Nanobody mutants against a DNA alkylation repair enzyme from Actinomycetes

Target sequence: MTNSTQEIQQDLEDLSGHTILAVNEKHGDDHSVNLTKLRAVAKQLKKNHPLALELWATGDSNARLLALLIARTKEFSATELDTMLRESRTPKVRDWLVNYHVKNPRTLSSCAGTGSGRWTRM

Starting nanobody binder, numbered sequentially along the chain: QVQLAESGGGLVQPGGSLRLSCSASGGDFNFALMGWYRQAPGKQRELVASILSRNIGITNYADSVKGRFTISRDNVEKRVYLEMNNLKPEDTAVYYCNANRGYDEYWGQGTQVTVSS

Co-folded model of the target and the binder:
Amino acid sequence: MTNSTQEIQQDLEDLSGHTILAVNEKHGDDHSVNLTKLRAVAKQLKKNHPLALELWATGDSNARLLALLIARTKEFSATELDTMLRESRTPKVRDWLVNYHVKNPRTLSSCAGTGSGRWTRM
Amino acid sequence: QVQLAESGGGLVQPGGSLRLSCSASGGDFNFALMGWYRQAPGKQRELVASILSRNIGITNYADSVKGRFTISRDNVEKRVYLEMNNLKPEDTAVYYCNANRGYDEYWGQGTQVTVSS
Repeated sequence: MTNSTQEIQQDLEDLSGHTILAVNEKHGDDHSVNLTKLRAVAKQLKKNHPLALELWATGDSNARLLALLIARTKEFSATELDTMLRESRTPKVRDWLVNYHVKNPRTLSSCAGTGSGRWTRM
Repeated sequence: QVQLAESGGGLVQPGGSLRLSCSASGGDFNFALMGWYRQAPGKQRELVASILSRNIGITNYADSVKGRFTISRDNVEKRVYLEMNNLKPEDTAVYYCNANRGYDEYWGQGTQVTVSS
């Protein structure tokens, strides 16, 4: 994990709310940052695909949600998206991954390659 | 409880400079996102500049102030600054310091900046 990734994780921790975590757990989520503030952080960082991949790799849901906001959809391979879908463990992370990056038909894995399209839109 | 206090406002001629300062008291200086907003009479409050991260200091500026204004933070003195150069009449506004910690958003009382010949 790079120094930049460590600093961003500290920022997310500084923006975490204790009551937000409790509310999100009722919905099967475990992120602790208010999503409006998370979007403000993403706007400040701008698109940065290498940083997005590093943030996703941490496994932390705050970092993963941020990663999905700063990632460049066109830079994902279908294999990467498939792997990330399998790694996503919470509803919000999965919803954002699907809505922001997977719903583009050109980025879907052609694992169904014959048009079977076994990946469902989520 | 956190309190933000702005200073450094005043009357200045066009082309002049001012340095705004915002001090934070009543707790730790662990604000991930801090910034300056301004509000001119009859207009909505708008972002002027923001700074993300305690150490990296990633900055963002409104288009109208890019190249003229600089935001910075000093974690030792627990302050955030706005250096304003080449001031124009349209920069006339009340300037507010803003800080974010956890779920909370804190605002100062504001400092008046007036650019007039």

All structures and binding changes here were computed by a model that evaluates predicted interfaces, and none was measured.

1. The first mutant of the starting binder combined L33D in CDR1, I56Y in CDR2 and Y103D in CDR3. L33 had grazed target A40 and Q44, and I56 had rested on target S4 and E7. Y103 had lain against target I20 and N34, with its backbone hydrogen-bonded to K37. Given these mutations, predicted binding dropped sharply. No reliable pose emerged, so the loss could not be traced to any one change. The starting design remained the running best.

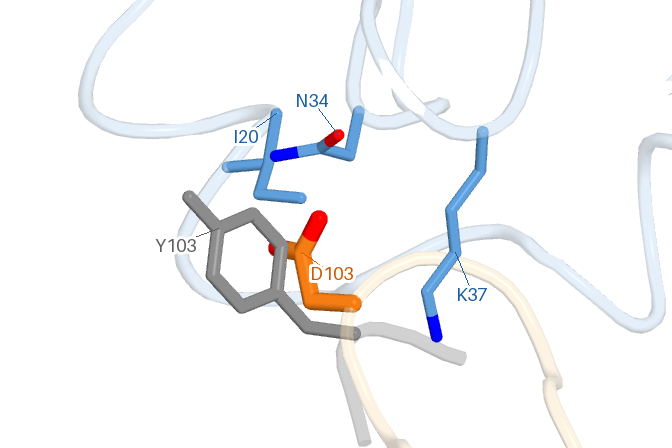
Y103D near target I20, N34 and K37, with the old side chain gray, the new one orange and target residues blue. In every panel, a dashed line is a polar contact in that particular model; the text goes by what most predictions agree on, which may be fewer bonds.

2. The next mutant carried A32L in CDR1 and R54I in CDR2. A32 had sat against target D11 and L15, while R54 had touched target Q10 and formed a salt bridge with D14. With this pair, the binder was expected to bind much worse, and the model could not place it with confidence. Isoleucine cannot form a salt bridge, and leucine may have crowded the space that alanine filled, so either could have been responsible.

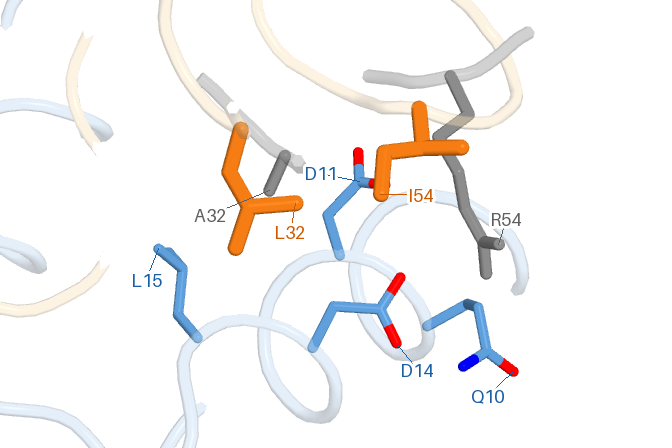
A32L and R54I beside target Q10, D11, D14 and L15.

3. L52R and R54K in CDR2 were joined by G102Y in CDR3. L52 had nestled among target D11, V41, Q44 and L45, and R54 had paired with target D14. The backbone of G102 had hydrogen-bonded to target K37 and to the backbone of D14. Predicted affinity fell steeply, and no trustworthy pose was found. Plausibly, arginine suited the partly hydrophobic patch poorly, or tyrosine obstructed the close approach of the two backbones.

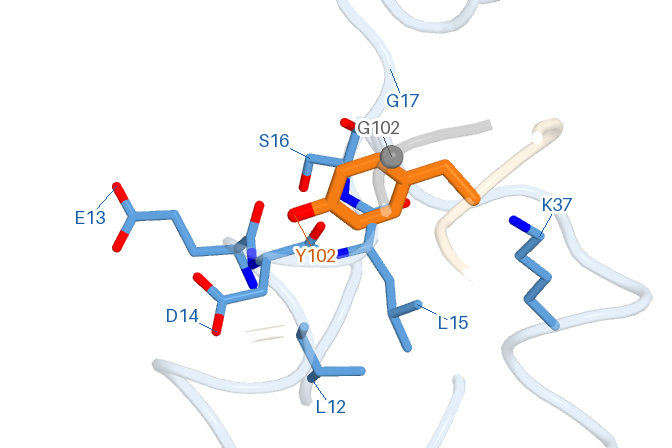
G102Y among target D14, L15, S16, G17 and K37.

4. This mutant introduced lysines through I58K in CDR2 and D104K in CDR3. I58 had leaned on target Q44 and hydrogen-bonded to it through the backbone, and the backbone of D104 had bonded to target K37. Modelled binding dropped a long way, leaving no dependable pose. Repulsion from target lysines such as K37 and K46 was one possible cause. The running best was still the starting design.

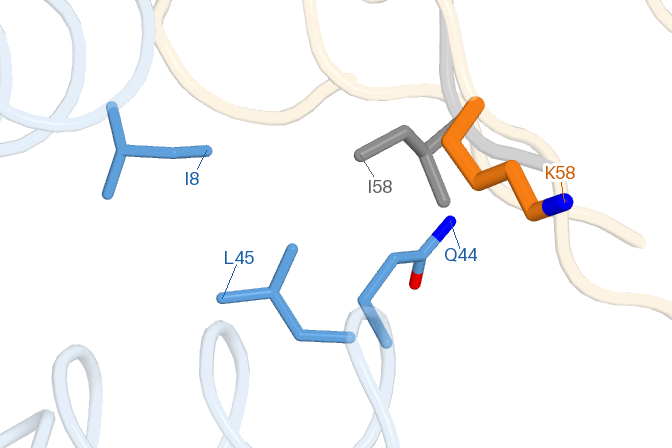
I58K near target I8, Q44 and L45.

5. I58V was paired with Y103D. I58 had contacted target Q44, and Y103 had covered target I20 and N34 while its backbone bonded to K37. So changed, the binder was predicted to bind better, and it became the running best with both mutations. V58 kept the contacts of isoleucine. D103 touched target G17 and T19, hydrogen-bonded to the backbone of H18, T19 and I20, and also bonded to the T19 side chain. These residues begin a helix, where exposed backbone NH groups welcome a carboxylate. Such helix capping probably helped, although neither mutation was tested alone. Since Y103D also appeared in mutant 1, suspicion there shifted to L33D or I56Y.

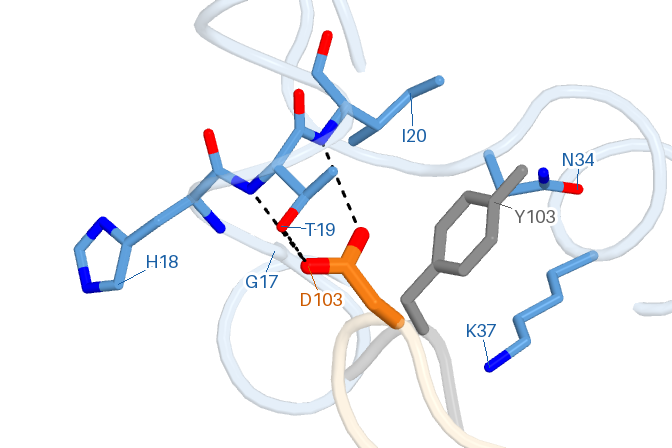
Y103D with target G17, H18, T19, I20, N34 and K37.

6. The running best next received N30T and L33K in CDR1, together with G102Y. N30 had only brushed target D14, and L33 had done the same at target A40 and Q44. G102 had made backbone hydrogen bonds to target D14 and K37. Computed affinity fell heavily, and the pose was uncertain. G102Y was shared with mutant 3, which suggested little room for a ring there, but L33K could also have disturbed the binder's own packing.

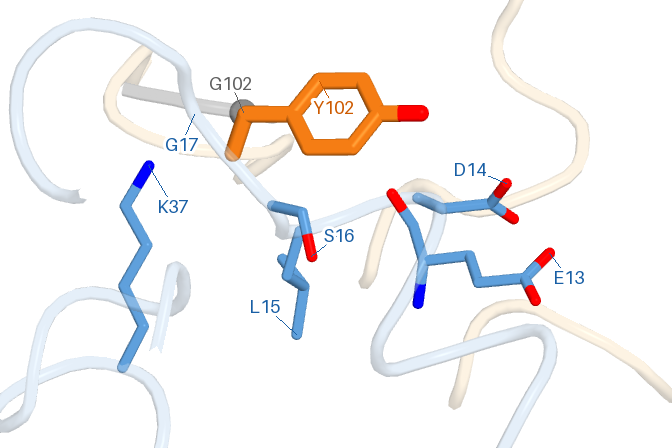
G102Y beside target E13, D14, L15 and K37.

7. A32Y, L52F and G102L each enlarged a binder side chain. A32 had contacted target D11 and L15, L52 had lain against target D11, V41, Q44 and L45, and G102 had met the backbone of target D14. Predicted binding dropped greatly, with no convincing placement of the binder. The added bulk may have held the loops away from the target helices, although the individual contributions could not be separated.

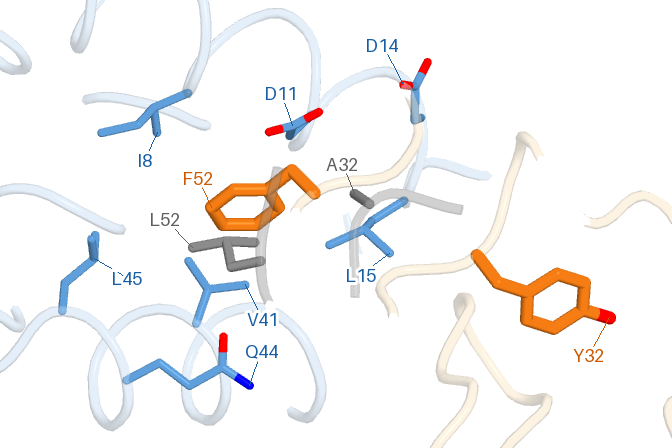
L52F and A32Y with target D11, L15, V41, Q44 and L45.

8. A32E came with G102W, replacing the alanine beside target D11 and L15 and the glycine bonded to target D14 and K37. This binder was expected to bind far worse, and its pose shifted. E32 touched target D14 and L15 and formed a salt bridge with K37, while W102 lay on target H18 without the backbone bonds of glycine. Binder L52, S53 and N55 found new contacts, but S50 lost its hydrogen bonds to target Q44, and L52 left target D11. The new salt bridge apparently could not repay the displacement, and the running best stood.

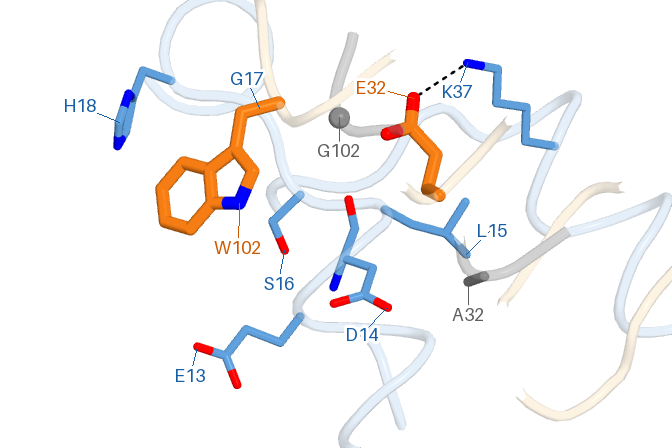
G102W and A32E among target D14, L15, H18 and K37.

9. S53R and R54K altered neighboring CDR2 residues. S53 had hydrogen-bonded to target D11, and R54 had touched target Q10 and paired with D14. Predicted affinity fell by a large margin. R53 took over the salt bridge with target D14, while K54 lay along target E7, Q10 and D11, with a backbone bond to D11. Other contacts were traded, with binder V58 reaching target L45 as L52 left it, and binder I56 drawing away from target E7. The contacts did not clearly explain so large a loss.

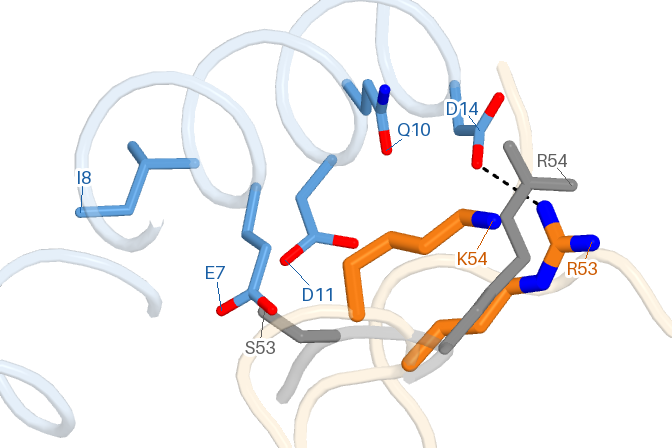
R54K and S53R with target E7, Q10, D11 and D14.

10. S50D, R54K and N55T all lay in CDR2. S50 had hydrogen-bonded to target Q44 through both backbone and side chain, R54 had paired with target D14, and N55 had touched and bonded to target E7. Modelled binding rose, and all three mutations entered the running best. D50 kept the bonds to Q44. K54 lay along target E7, Q10 and D11 and bonded to D11 through its backbone, as in mutant 9, but here it held the D14 salt bridge too. T55 touched target I8 and hydrogen-bonded to D11 and to the backbone of E7 and I8. Binder L52 gained a backbone bond to target Q44, while S53 lost its bond to target D11. A snugger fit along the acidic helix was the likely benefit, though no single mutation could be credited. The comparison also pointed toward S53R as the trouble in mutant 9.

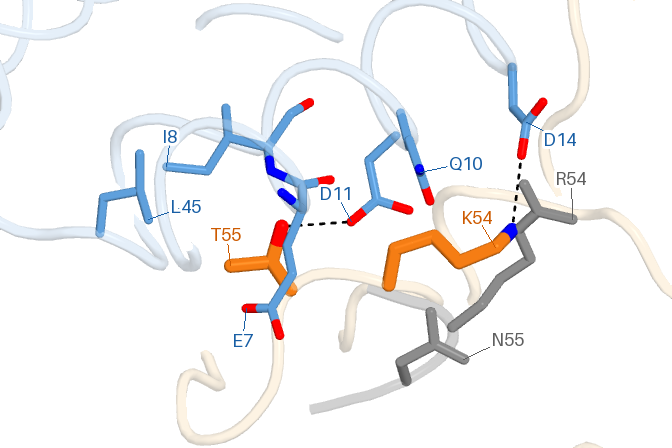
R54K and N55T with target E7, I8, Q10, D11 and D14.

11. I56S and V58L were then tried in CDR2. By now I56 made only glancing contact with target E7, while V58 rested on target Q44 and L45. The binder was predicted to bind worse, and neither mutation was kept. S56 had no lasting contact with the target, and L58 touched the same residues as valine. These small differences left the cause unclear, although a change in the shape of the loop was possible.

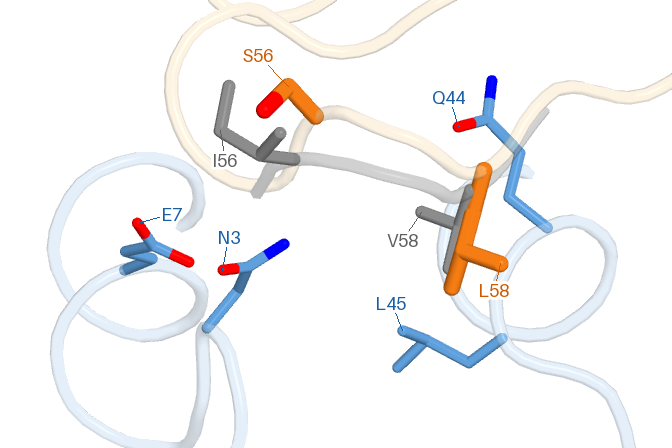
V58L and I56S near target E7, Q44 and L45.

12. I51E in CDR2 was combined with E105D in CDR3. I51 had scarcely reached target Q44, whereas E105 had formed a salt bridge with target K37. Expected affinity fell sharply, and no credible pose was obtained. The shorter aspartate may have failed to reach K37. Alternatively, since this isoleucine usually points into a nanobody's core, glutamate may have unsettled the fold.

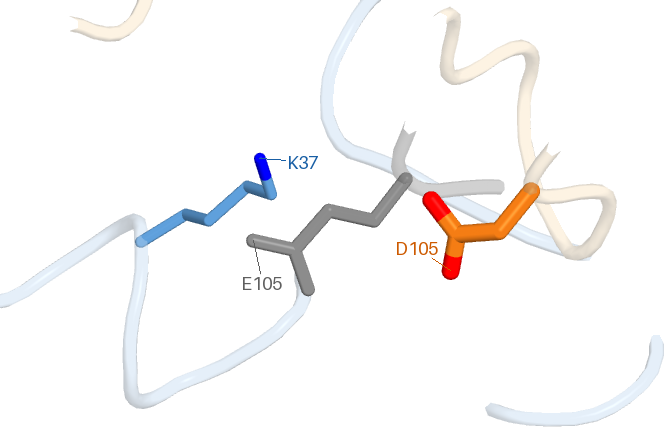
E105D near target K37.

13. This mutant carried A32H, K54R and G102H. A32 had contacted target D11, D14 and L15, K54 had run along the acidic helix to pair with D14, and G102 had bonded to the backbone of target D14. Computed binding dropped steeply, without a reliable pose. Arginine at 54 had been compatible with the starting interface, so the histidines were the likelier cause, again adding bulk where small residues had sat.

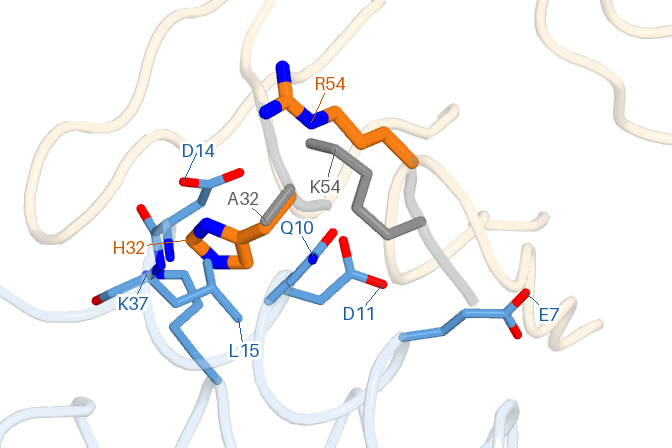
K54R and A32H with target E7, Q10, D11, D14 and L15.

14. I51M was paired with D103T. I51 had lightly touched target Q44, and D103 had capped the target helix at H18, T19 and I20. The binder was predicted to bind much worse. M51 still only skimmed Q44, while T103 merely rested on I20, with none of the capping bonds. Binder L52 also lost its backbone bond to target Q44. The result fitted a need for the carboxylate at 103, although I51M may have contributed.

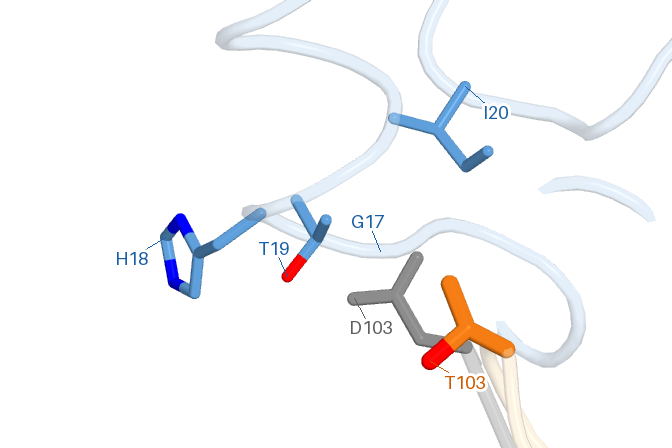
D103T with target G17, H18, T19 and I20.

15. T59S in CDR2 came with D103H. The backbone of T59 had hydrogen-bonded to target K46, and D103 had bonded to the start of the target helix at H18. Modelled affinity fell greatly, and the binder could not be confidently positioned. Serine could in principle keep a backbone bond, whereas histidine is bulkier than aspartate and lacks its negative charge, so loss of the cap seemed the likelier explanation. The running best remained mutant 10.

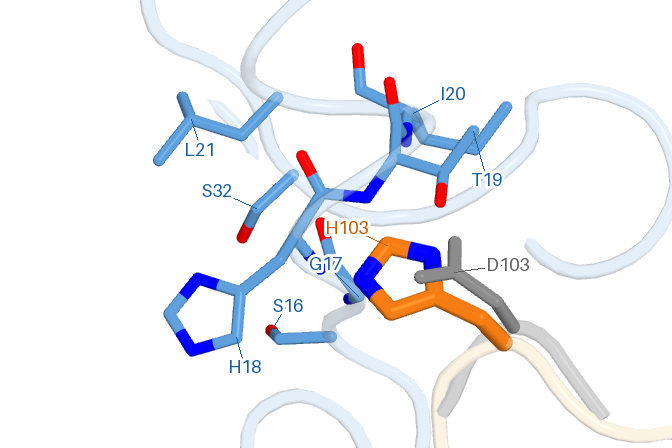
D103H beside target G17, H18, T19 and I20.

16. I56K was combined with D104H. I56 had been at the edge of contact with target E7, and D104 no longer had any persistent target contact. Predicted binding rose, and both mutations were kept. K56 made a backbone hydrogen bond to target E7, H104 made no stable contact, and binder L52 lost its backbone bond to target Q44. Both changes made the binder less negative, which may have suited the acidic helix, but the contacts explained little of the gain.

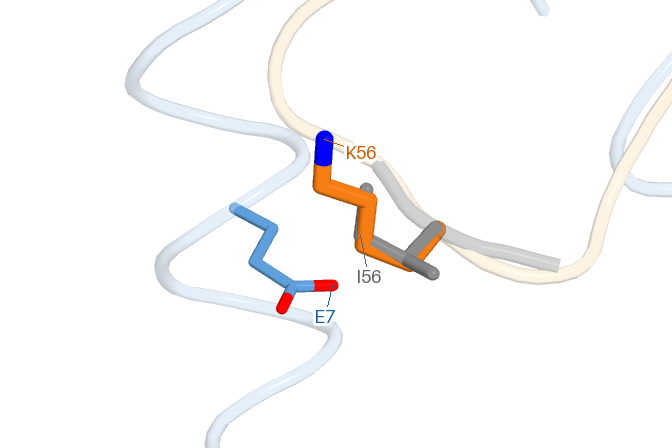
I56K near target E7.

Mutant 16 was the best overall, carrying S50D, R54K, N55T, I56K, I58V, Y103D and D104H. Its interface was modelled with confidence, and its predicted binding was far better than that of the starting design.

Final binder sequence: QVQLAESGGGLVQPGGSLRLSCSASGGDFNFALMGWYRQAPGKQRELVADILSKTKGVTNYADSVKGRFTISRDNVEKRVYLEMNNLKPEDTAVYYCNANRGDHEYWGQGTQVTVSS

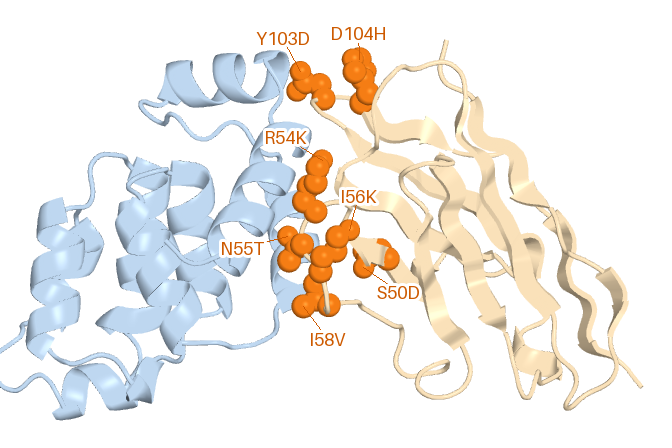
The final complex, with the target pale blue, the binder pale orange and side chains that differ from the start as orange spheres.

The predictions favored a binder that gripped the target's acidic helix, from E7 to D14, with basic and small polar residues. Binder K54 and R101 formed salt bridges with target D14, while T55 and the backbone of K56 supplied hydrogen bonds. On the helix opposite, hydrophobic L52 and V58 covered target V41, Q44 and L45, D50 bonded to Q44, and N100 and E105 engaged target K37. Aspartate was preferred at binder position 103, where it capped the target helix at H18 to I20.

The predictions also favored keeping A32 and G102 small, since every mutant that enlarged either fared far worse. Other changes to avoid were threonine or histidine at 103, arginine at 53, and charges at 33, 51, 52 or 58. Because mutations always came in groups, these preferences remained inferences from combinations.